Client: What chemical problem does this site pose? The target is a eukaryotic ribosomal protein eL8/eL30/eS12/Gadd45 domain-containing protein, and the binder is an antibody Fv.

Target: MRSGKVALGLKQTVKNLRANKAKMIIIASNTPALTKSEIEYYSMLAKTPVHHFAGSNNDLGTACGKYFRVSVLAVLDAGDSDILRSTAE

Starting design: VH: EVQLVQSGAEVKKPGSSVKVSCKASGYSFRYSIFSWVRQAPGQGLEWMGEIFLIFDTLYYAQKFQGRVTITADESTSTAYMELSSLRSEDTAVYYCAREPLGLSVPFAYWGQGTLVTVSS VL: NFMLTQPHSVSESPGKTVTISCTRSSGDIGSTEVQWYQQRPGSAPTTVIYKNNKRPSGVPDRFSGSIDSSSNSASLTISGLKTEDEADYYCQSYDSSLKSFVFGGGTKLTVL

This is the structural model for those sequences.
């Protein structure tokens, strides 16, 4: 994965949306409707764009370089010092 | 204004390679998916592969696996597709297409196409 | 691993309505989203429908899309046909097992 930082899963995505740290949300095509609505609501409040990924949560997990399913993730700014992954650029 | 500007037409001999460029403007380059689609004369659209730039993840259609290489250069905002071991049936118009993240419209923008002619 | 089958050609008179079908060979048409593209001669394709039934900005409301689970198909409907609608039309979906986009074979619309 390139140096871009991501937060995976619903809980982390909502946390980063509330903190206004999310630059973009990516959501898998098979995400349950209630989960989609919750994310869209917080994204609207934060004025954060939402990308609806064409593939399933399996495909999104693979795209992120993970062996597990990812239904939703938040893309964070590269300068965010609180990212759990090591800073790469 | 969003534009995808492709390199010019090429004439190639069988067995050689071609590399088509696609320079993008508008939206952040990194927050995009770039795809390559070809169209043989009188034929339909055929997806070749894509690069999901935020993750640097490549997907290739099985038909082209091993012959196609998709790359991108963020410093020049340019996506590339290279097709090797060319045959006459590879004669086609090659399109790049872009999905800026956030729009959620696959193949939202298309380049003008690049005619590649493979002749003996 | 599925195919999208479209009629090879359709024709209709100006002012009338045409429907172009897109039938999925295996799996549920509703399991992924369907897009539709218009390609005029000598031009690149452009999107006329995405997410089954949504229009991008600038596409007239006489273009509409639908899904029919019973026939396992998507449809593009163009009402009030104009001569400028004469083009090739492609449906497109996503195959999650192959991580690949799939285009239908295309339909040539002739406006008489």

Consultant: The surface mixes greasy, polar and charged groups, so a binder must cover the first while compensating the others for any water it displaces. Every structure and binding effect here, however plausible, is computed rather than measured. Numbering is sequential along each chain.

Client: In the first trial, does changing VH threonine 57 to tryptophan cost us any binding?

Consultant: Yes, predicted binding drops. This puts a bulky ring system in CDR-H2, but neither the start nor the variant has a reliable placement on the target, so contacts cannot explain the loss.

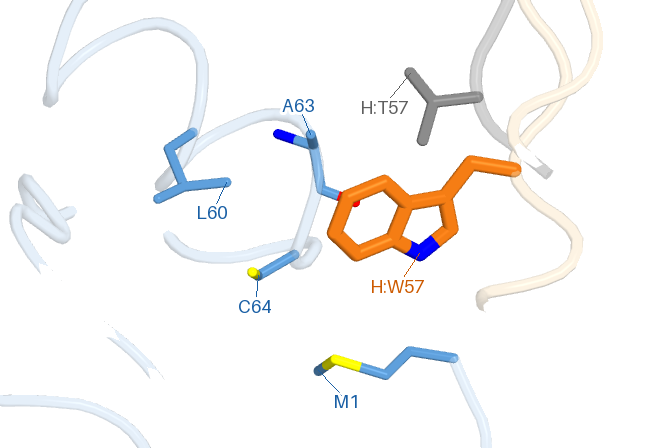
VH threonine 57 to tryptophan, with the old side chain gray, the new one orange, and target Met1, Leu60, Ala63 and Cys64 blue. Only one of the repeated predictions is pictured each time, with dashes for its possible hydrogen bonds; the text goes by what most predictions agree on, which may be fewer bonds.

Client: Suppose VH isoleucine 54 goes to asparagine. Which way would binding move?

Consultant: Downward, most likely. A greasy CDR-H2 side chain becomes a polar amide, and the binding geometry remains uncertain.

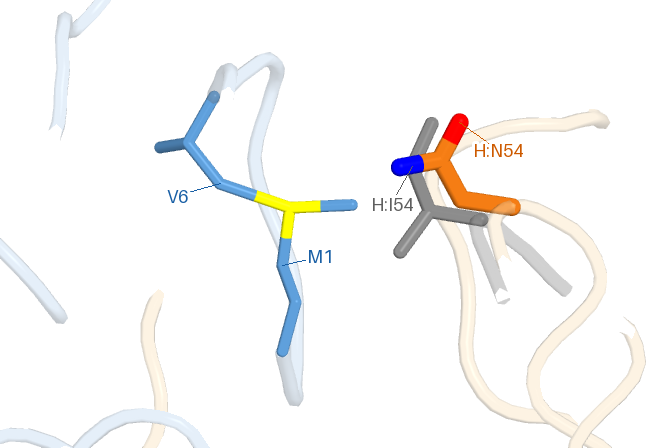
VH isoleucine 54 to asparagine, overlaid near target Met1 and Val6.

Client: True or false: VH glutamate 99 to tyrosine would outperform the start.

Consultant: False, it is predicted to underperform. CDR-H3 trades a negative charge for an aromatic ring, with no dependable contacts to interpret.

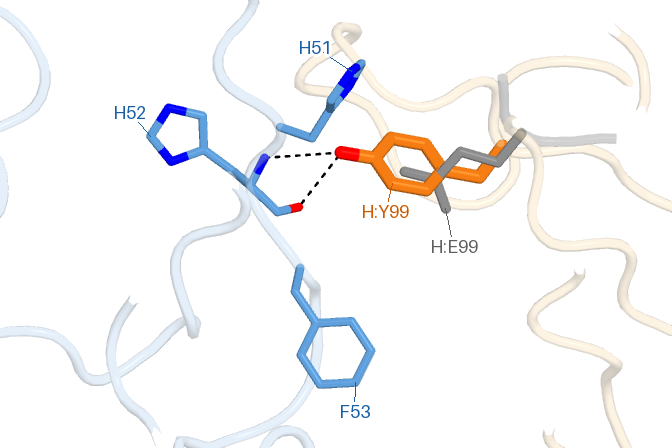
VH glutamate 99 to tyrosine, beside target His51, His52 and Phe53.

Client: Does VH phenylalanine 52 to serine do anything at all?

Consultant: Yes, it weakens modelled binding. Losing nonpolar surface from CDR-H2 may matter, though neither structure is trustworthy enough to say.

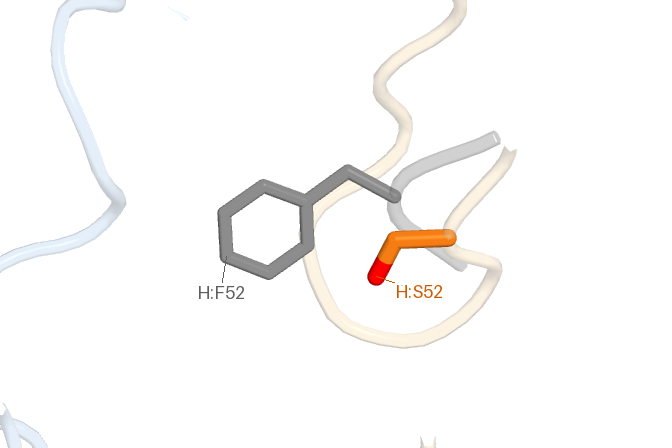
VH phenylalanine 52 to serine, overlaid, with no target residue close enough to draw.

Client: Is there a cost to combining VH arginine 30 to glutamate with VH isoleucine 54 to tyrosine?

Consultant: Yes, computed binding falls. One change reverses a CDR-H1 charge and the other enlarges a CDR-H2 side chain. The complex stays ill defined, and neither can be blamed alone.

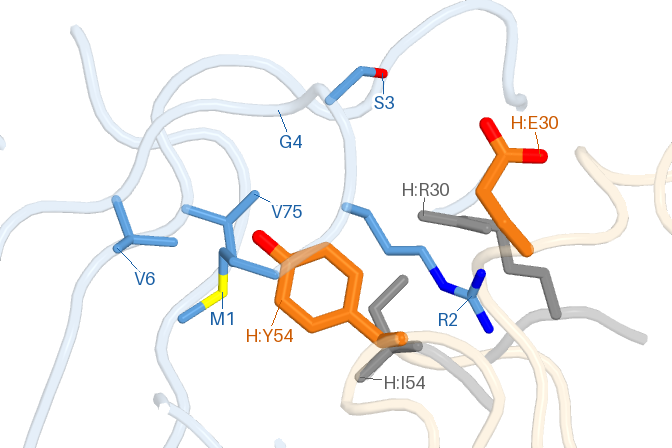
VH arginine 30 to glutamate and isoleucine 54 to tyrosine, near target Met1, Arg2, Val6 and Val75.

Client: Where would VH isoleucine 33 to leucine plus VH phenylalanine 55 to alanine take binding?

Consultant: Probably down. The pair shifts a branch in CDR-H1 and removes a ring from CDR-H2, again without a credible interface to explain the result.

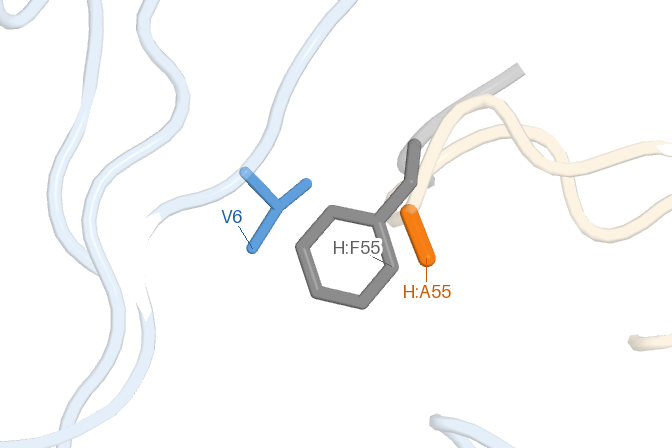
VH phenylalanine 55 to alanine, overlaid near target Val6.

Client: True or false: VH isoleucine 33 to threonine with VH phenylalanine 52 to aspartate would beat the start.

Consultant: False, it is expected to do worse. Both replace hydrophobic side chains with polar ones, but their effects are inseparable and their contacts unresolved.

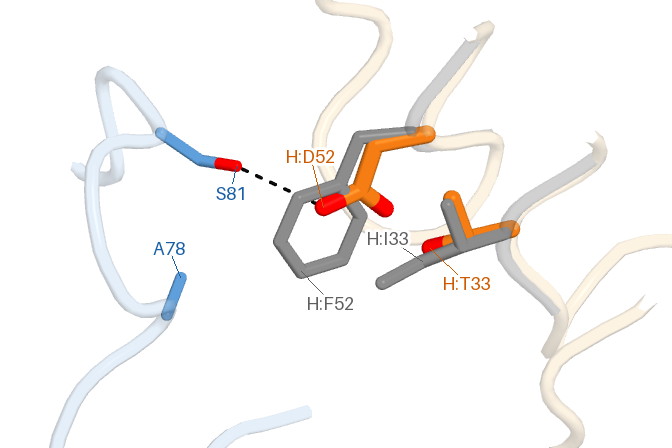
VH isoleucine 33 to threonine and phenylalanine 52 to aspartate, overlaid near target Ala78 and Ser81.

Client: Does VH phenylalanine 55 to leucine affect binding?

Consultant: Yes, it strengthens predicted binding, and this variant becomes the current lead. The antibody now takes a defined position, with VH Leu55 brushing target Met1, Arg2, Phe53, Leu60, Ala63 and Cys64. Leucine may fit this largely nonpolar patch more easily than a rigid ring does.

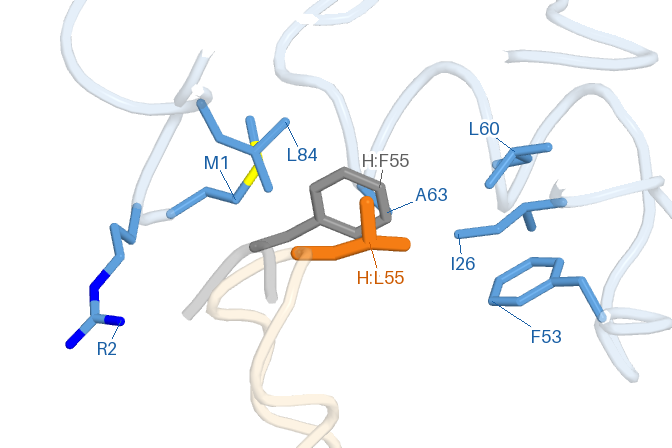
VH phenylalanine 55 to leucine, among target Met1, Arg2, Ile26, Phe53, Leu60 and Ala63.

Client: Does VH leucine 55 to tyrosine cost us anything?

Consultant: Yes, a great deal of predicted binding. Leucine's light contacts give way to an uncertain placement. Since phenylalanine also trails leucine, aromatic bulk seems to suit this spot poorly.

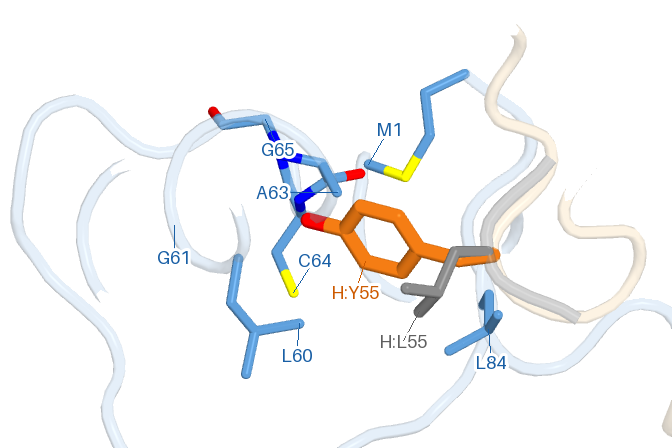
VH leucine 55 to tyrosine, overlaid near target Met1, Leu60, Ala63 and Cys64.

Client: If the current lead acquires VH glycine 102 to alanine, which way does binding go?

Consultant: Sharply upward, most likely, and the change is kept. In CDR-H3, glycine grazes target Met24, Pro49, Val50 and His51, and alanine still only grazes Met24, Pro49 and Val50. However, neighbouring VH Leu101 gains a backbone hydrogen bond to target His51. Alanine restricts the backbone more than glycine, so it may steady the loop in a shape that allows this bond.

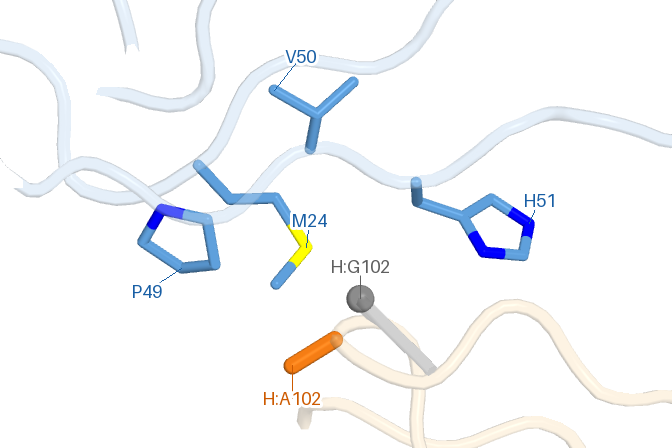
VH glycine 102 to alanine, beside target Met24, Pro49, Val50 and His51.

Client: True or false: VH leucine 55 to threonine with VH leucine 101 to tryptophan would outperform the current lead.

Consultant: False, it is predicted to fall far behind. In the current lead, VH Leu55 rests against target Ile26, while VH Leu101 lies on Met24 and His51 and makes that backbone bond. The variant has no reliable placement. Threonine may be too small and polar, or tryptophan too large; this trial cannot distinguish them.

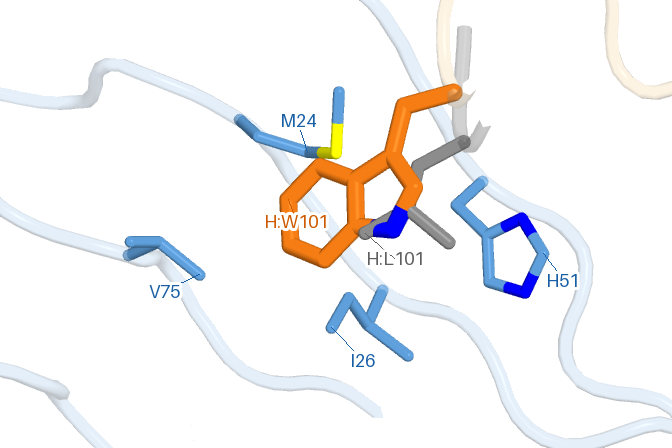
VH leucine 101 to tryptophan, overlaid near target Met24, Ile26, His51 and Val75.

Client: Does VH threonine 57 to serine, together with VL lysine 51 to arginine, do anything?

Consultant: Yes, computed binding improves, and both carry forward. Serine keeps threonine's contact with target Ala63. In CDR-L2, lysine only skims target His52, whereas arginine settles against it. Its flat guanidinium group may suit the histidine ring, but neither change can take sole credit.

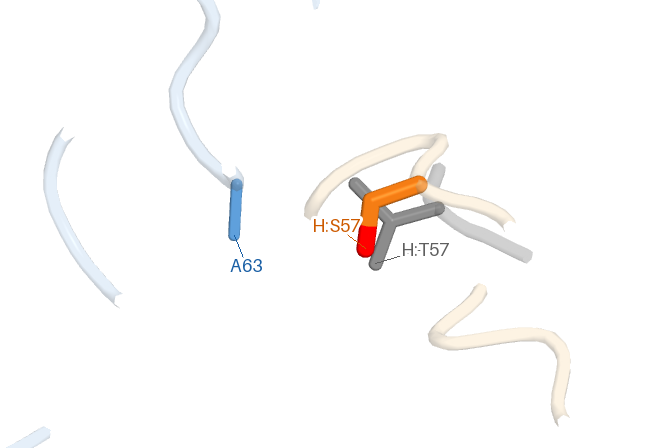
VH threonine 57 to serine, beside target Ala63.

Client: Do we give up any binding with VH serine 104 to arginine?

Consultant: Yes, the predicted loss is large. This CDR-H3 serine nestles against target His52 and hydrogen-bonds to the backbone of Val50 and His52. With arginine, the interface becomes uncertain. A long, charged side chain probably cannot replace a small hydroxyl so close to a strand.

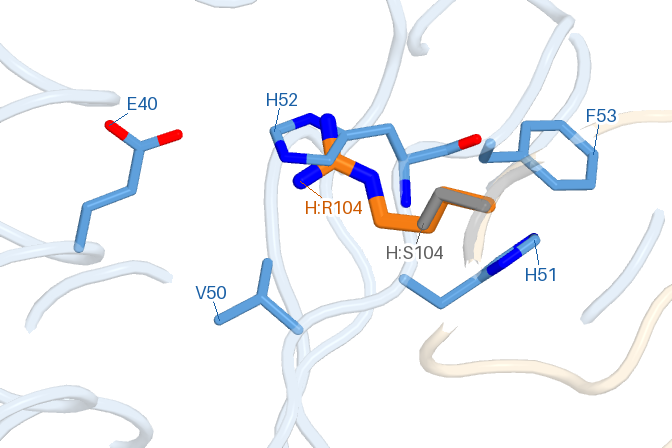
VH serine 104 to arginine, overlaid near target Glu40, Val50, His51 and His52.

Client: Imagine VH tyrosine 59 to tryptophan in the current lead. Where does binding move?

Consultant: Upward, most likely, so it joins the current lead. This CDR-H2 position gives up tyrosine's hydrogen bond to the target Ala63 backbone and instead lies against Asp59, Thr62 and Ala63. VL Tyr94 also gains a hydrogen bond to target Asp59. Broader coverage of the helix, plus that bond, plausibly outweighs the loss.

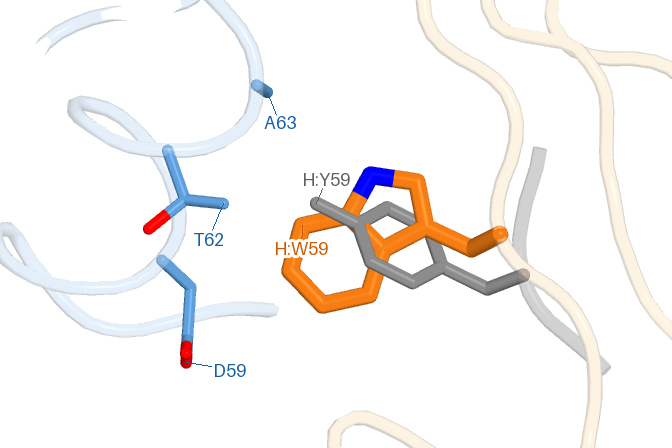
VH tyrosine 59 to tryptophan, beside target Asp59, Thr62 and Ala63.

Client: True or false: VH alanine 102 to valine would beat the current lead.

Consultant: False, the predictions roughly tie, so alanine stays. Valine trades light touches on target Met24, Pro49 and Val50 for firmer contact with Pro49. That fits the idea that backbone restraint matters more here than added bulk.

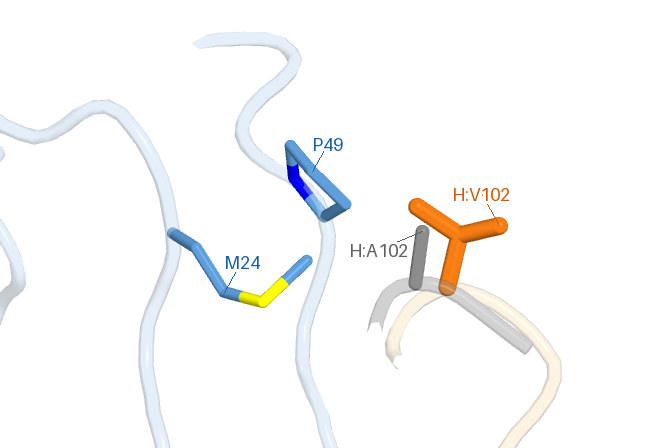
VH alanine 102 to valine, beside target Met24 and Pro49.

Client: Does VH leucine 55 to aspartate make any difference?

Consultant: Yes, it greatly weakens modelled binding. Leucine sits against target Cys64 in the current lead, while the variant finds no convincing fit. Burying a carboxylate in this mostly greasy patch would probably strip away its water with little compensation.

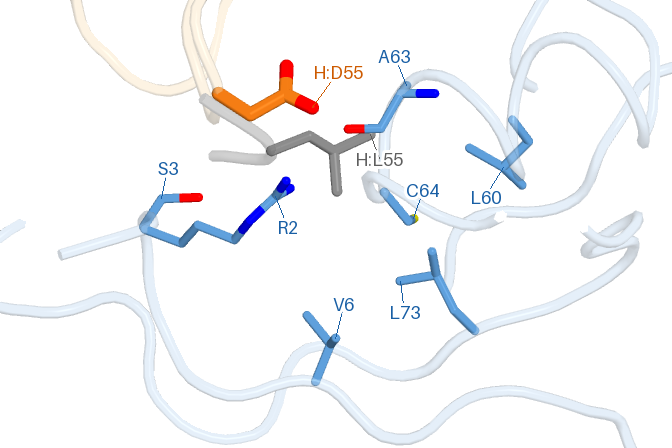
VH leucine 55 to aspartate, near target Arg2, Val6, Leu60, Ala63, Cys64 and Leu73.

Client: Which design comes out best overall?

Consultant: The one carrying VH Leu55, Ser57, Trp59 and Ala102 with VL Arg51. It is predicted to bind far better than the start, through a confidently modelled interface.

Final design: VH: EVQLVQSGAEVKKPGSSVKVSCKASGYSFRYSIFSWVRQAPGQGLEWMGEIFLILDSLWYAQKFQGRVTITADESTSTAYMELSSLRSEDTAVYYCAREPLALSVPFAYWGQGTLVTVSS VL: NFMLTQPHSVSESPGKTVTISCTRSSGDIGSTEVQWYQQRPGSAPTTVIYRNNKRPSGVPDRFSGSIDSSSNSASLTISGLKTEDEADYYCQSYDSSLKSFVFGGGTKLTVL

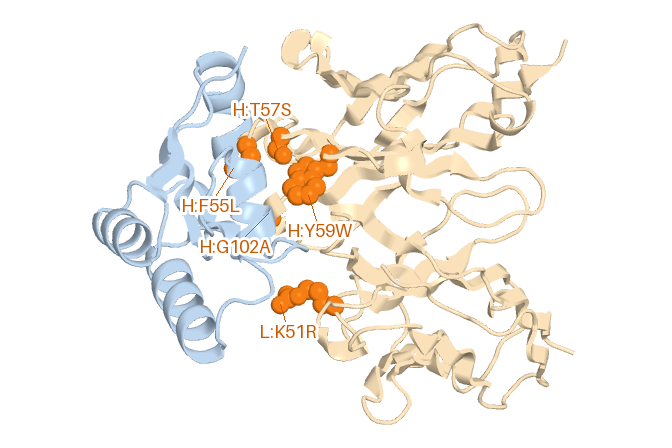
The whole final complex, with the target pale blue, the binder pale orange, and side chains that differ from the start as orange spheres.

Client: So what does this target want from a binder?

Consultant: The predictions favor a well-fitted hydrophobic centre: leucine at VH 55, alongside VH Phe52 on target Ile26, His51 and Phe53, and VH Tyr31 and Ile54 on Val75. Along the target's Val50 to His52 strand, they favor VH Leu101 with its backbone bond, alanine or valine over glycine at VH 102, and a small hydroxyl at VH 104. On the helix, they favor a broad aromatic at VH 59.

Polar contacts complete the modelled interface, although no trial isolates them. VL Tyr94, Ser96 and Lys99 engage target Asp59, and VH Arg30 forms a salt bridge with target Asp82.

The predictions argue against aromatic rings or negative charge at VH 55, arginine at VH 104, and threonine at VH 55 paired with tryptophan at VH 101.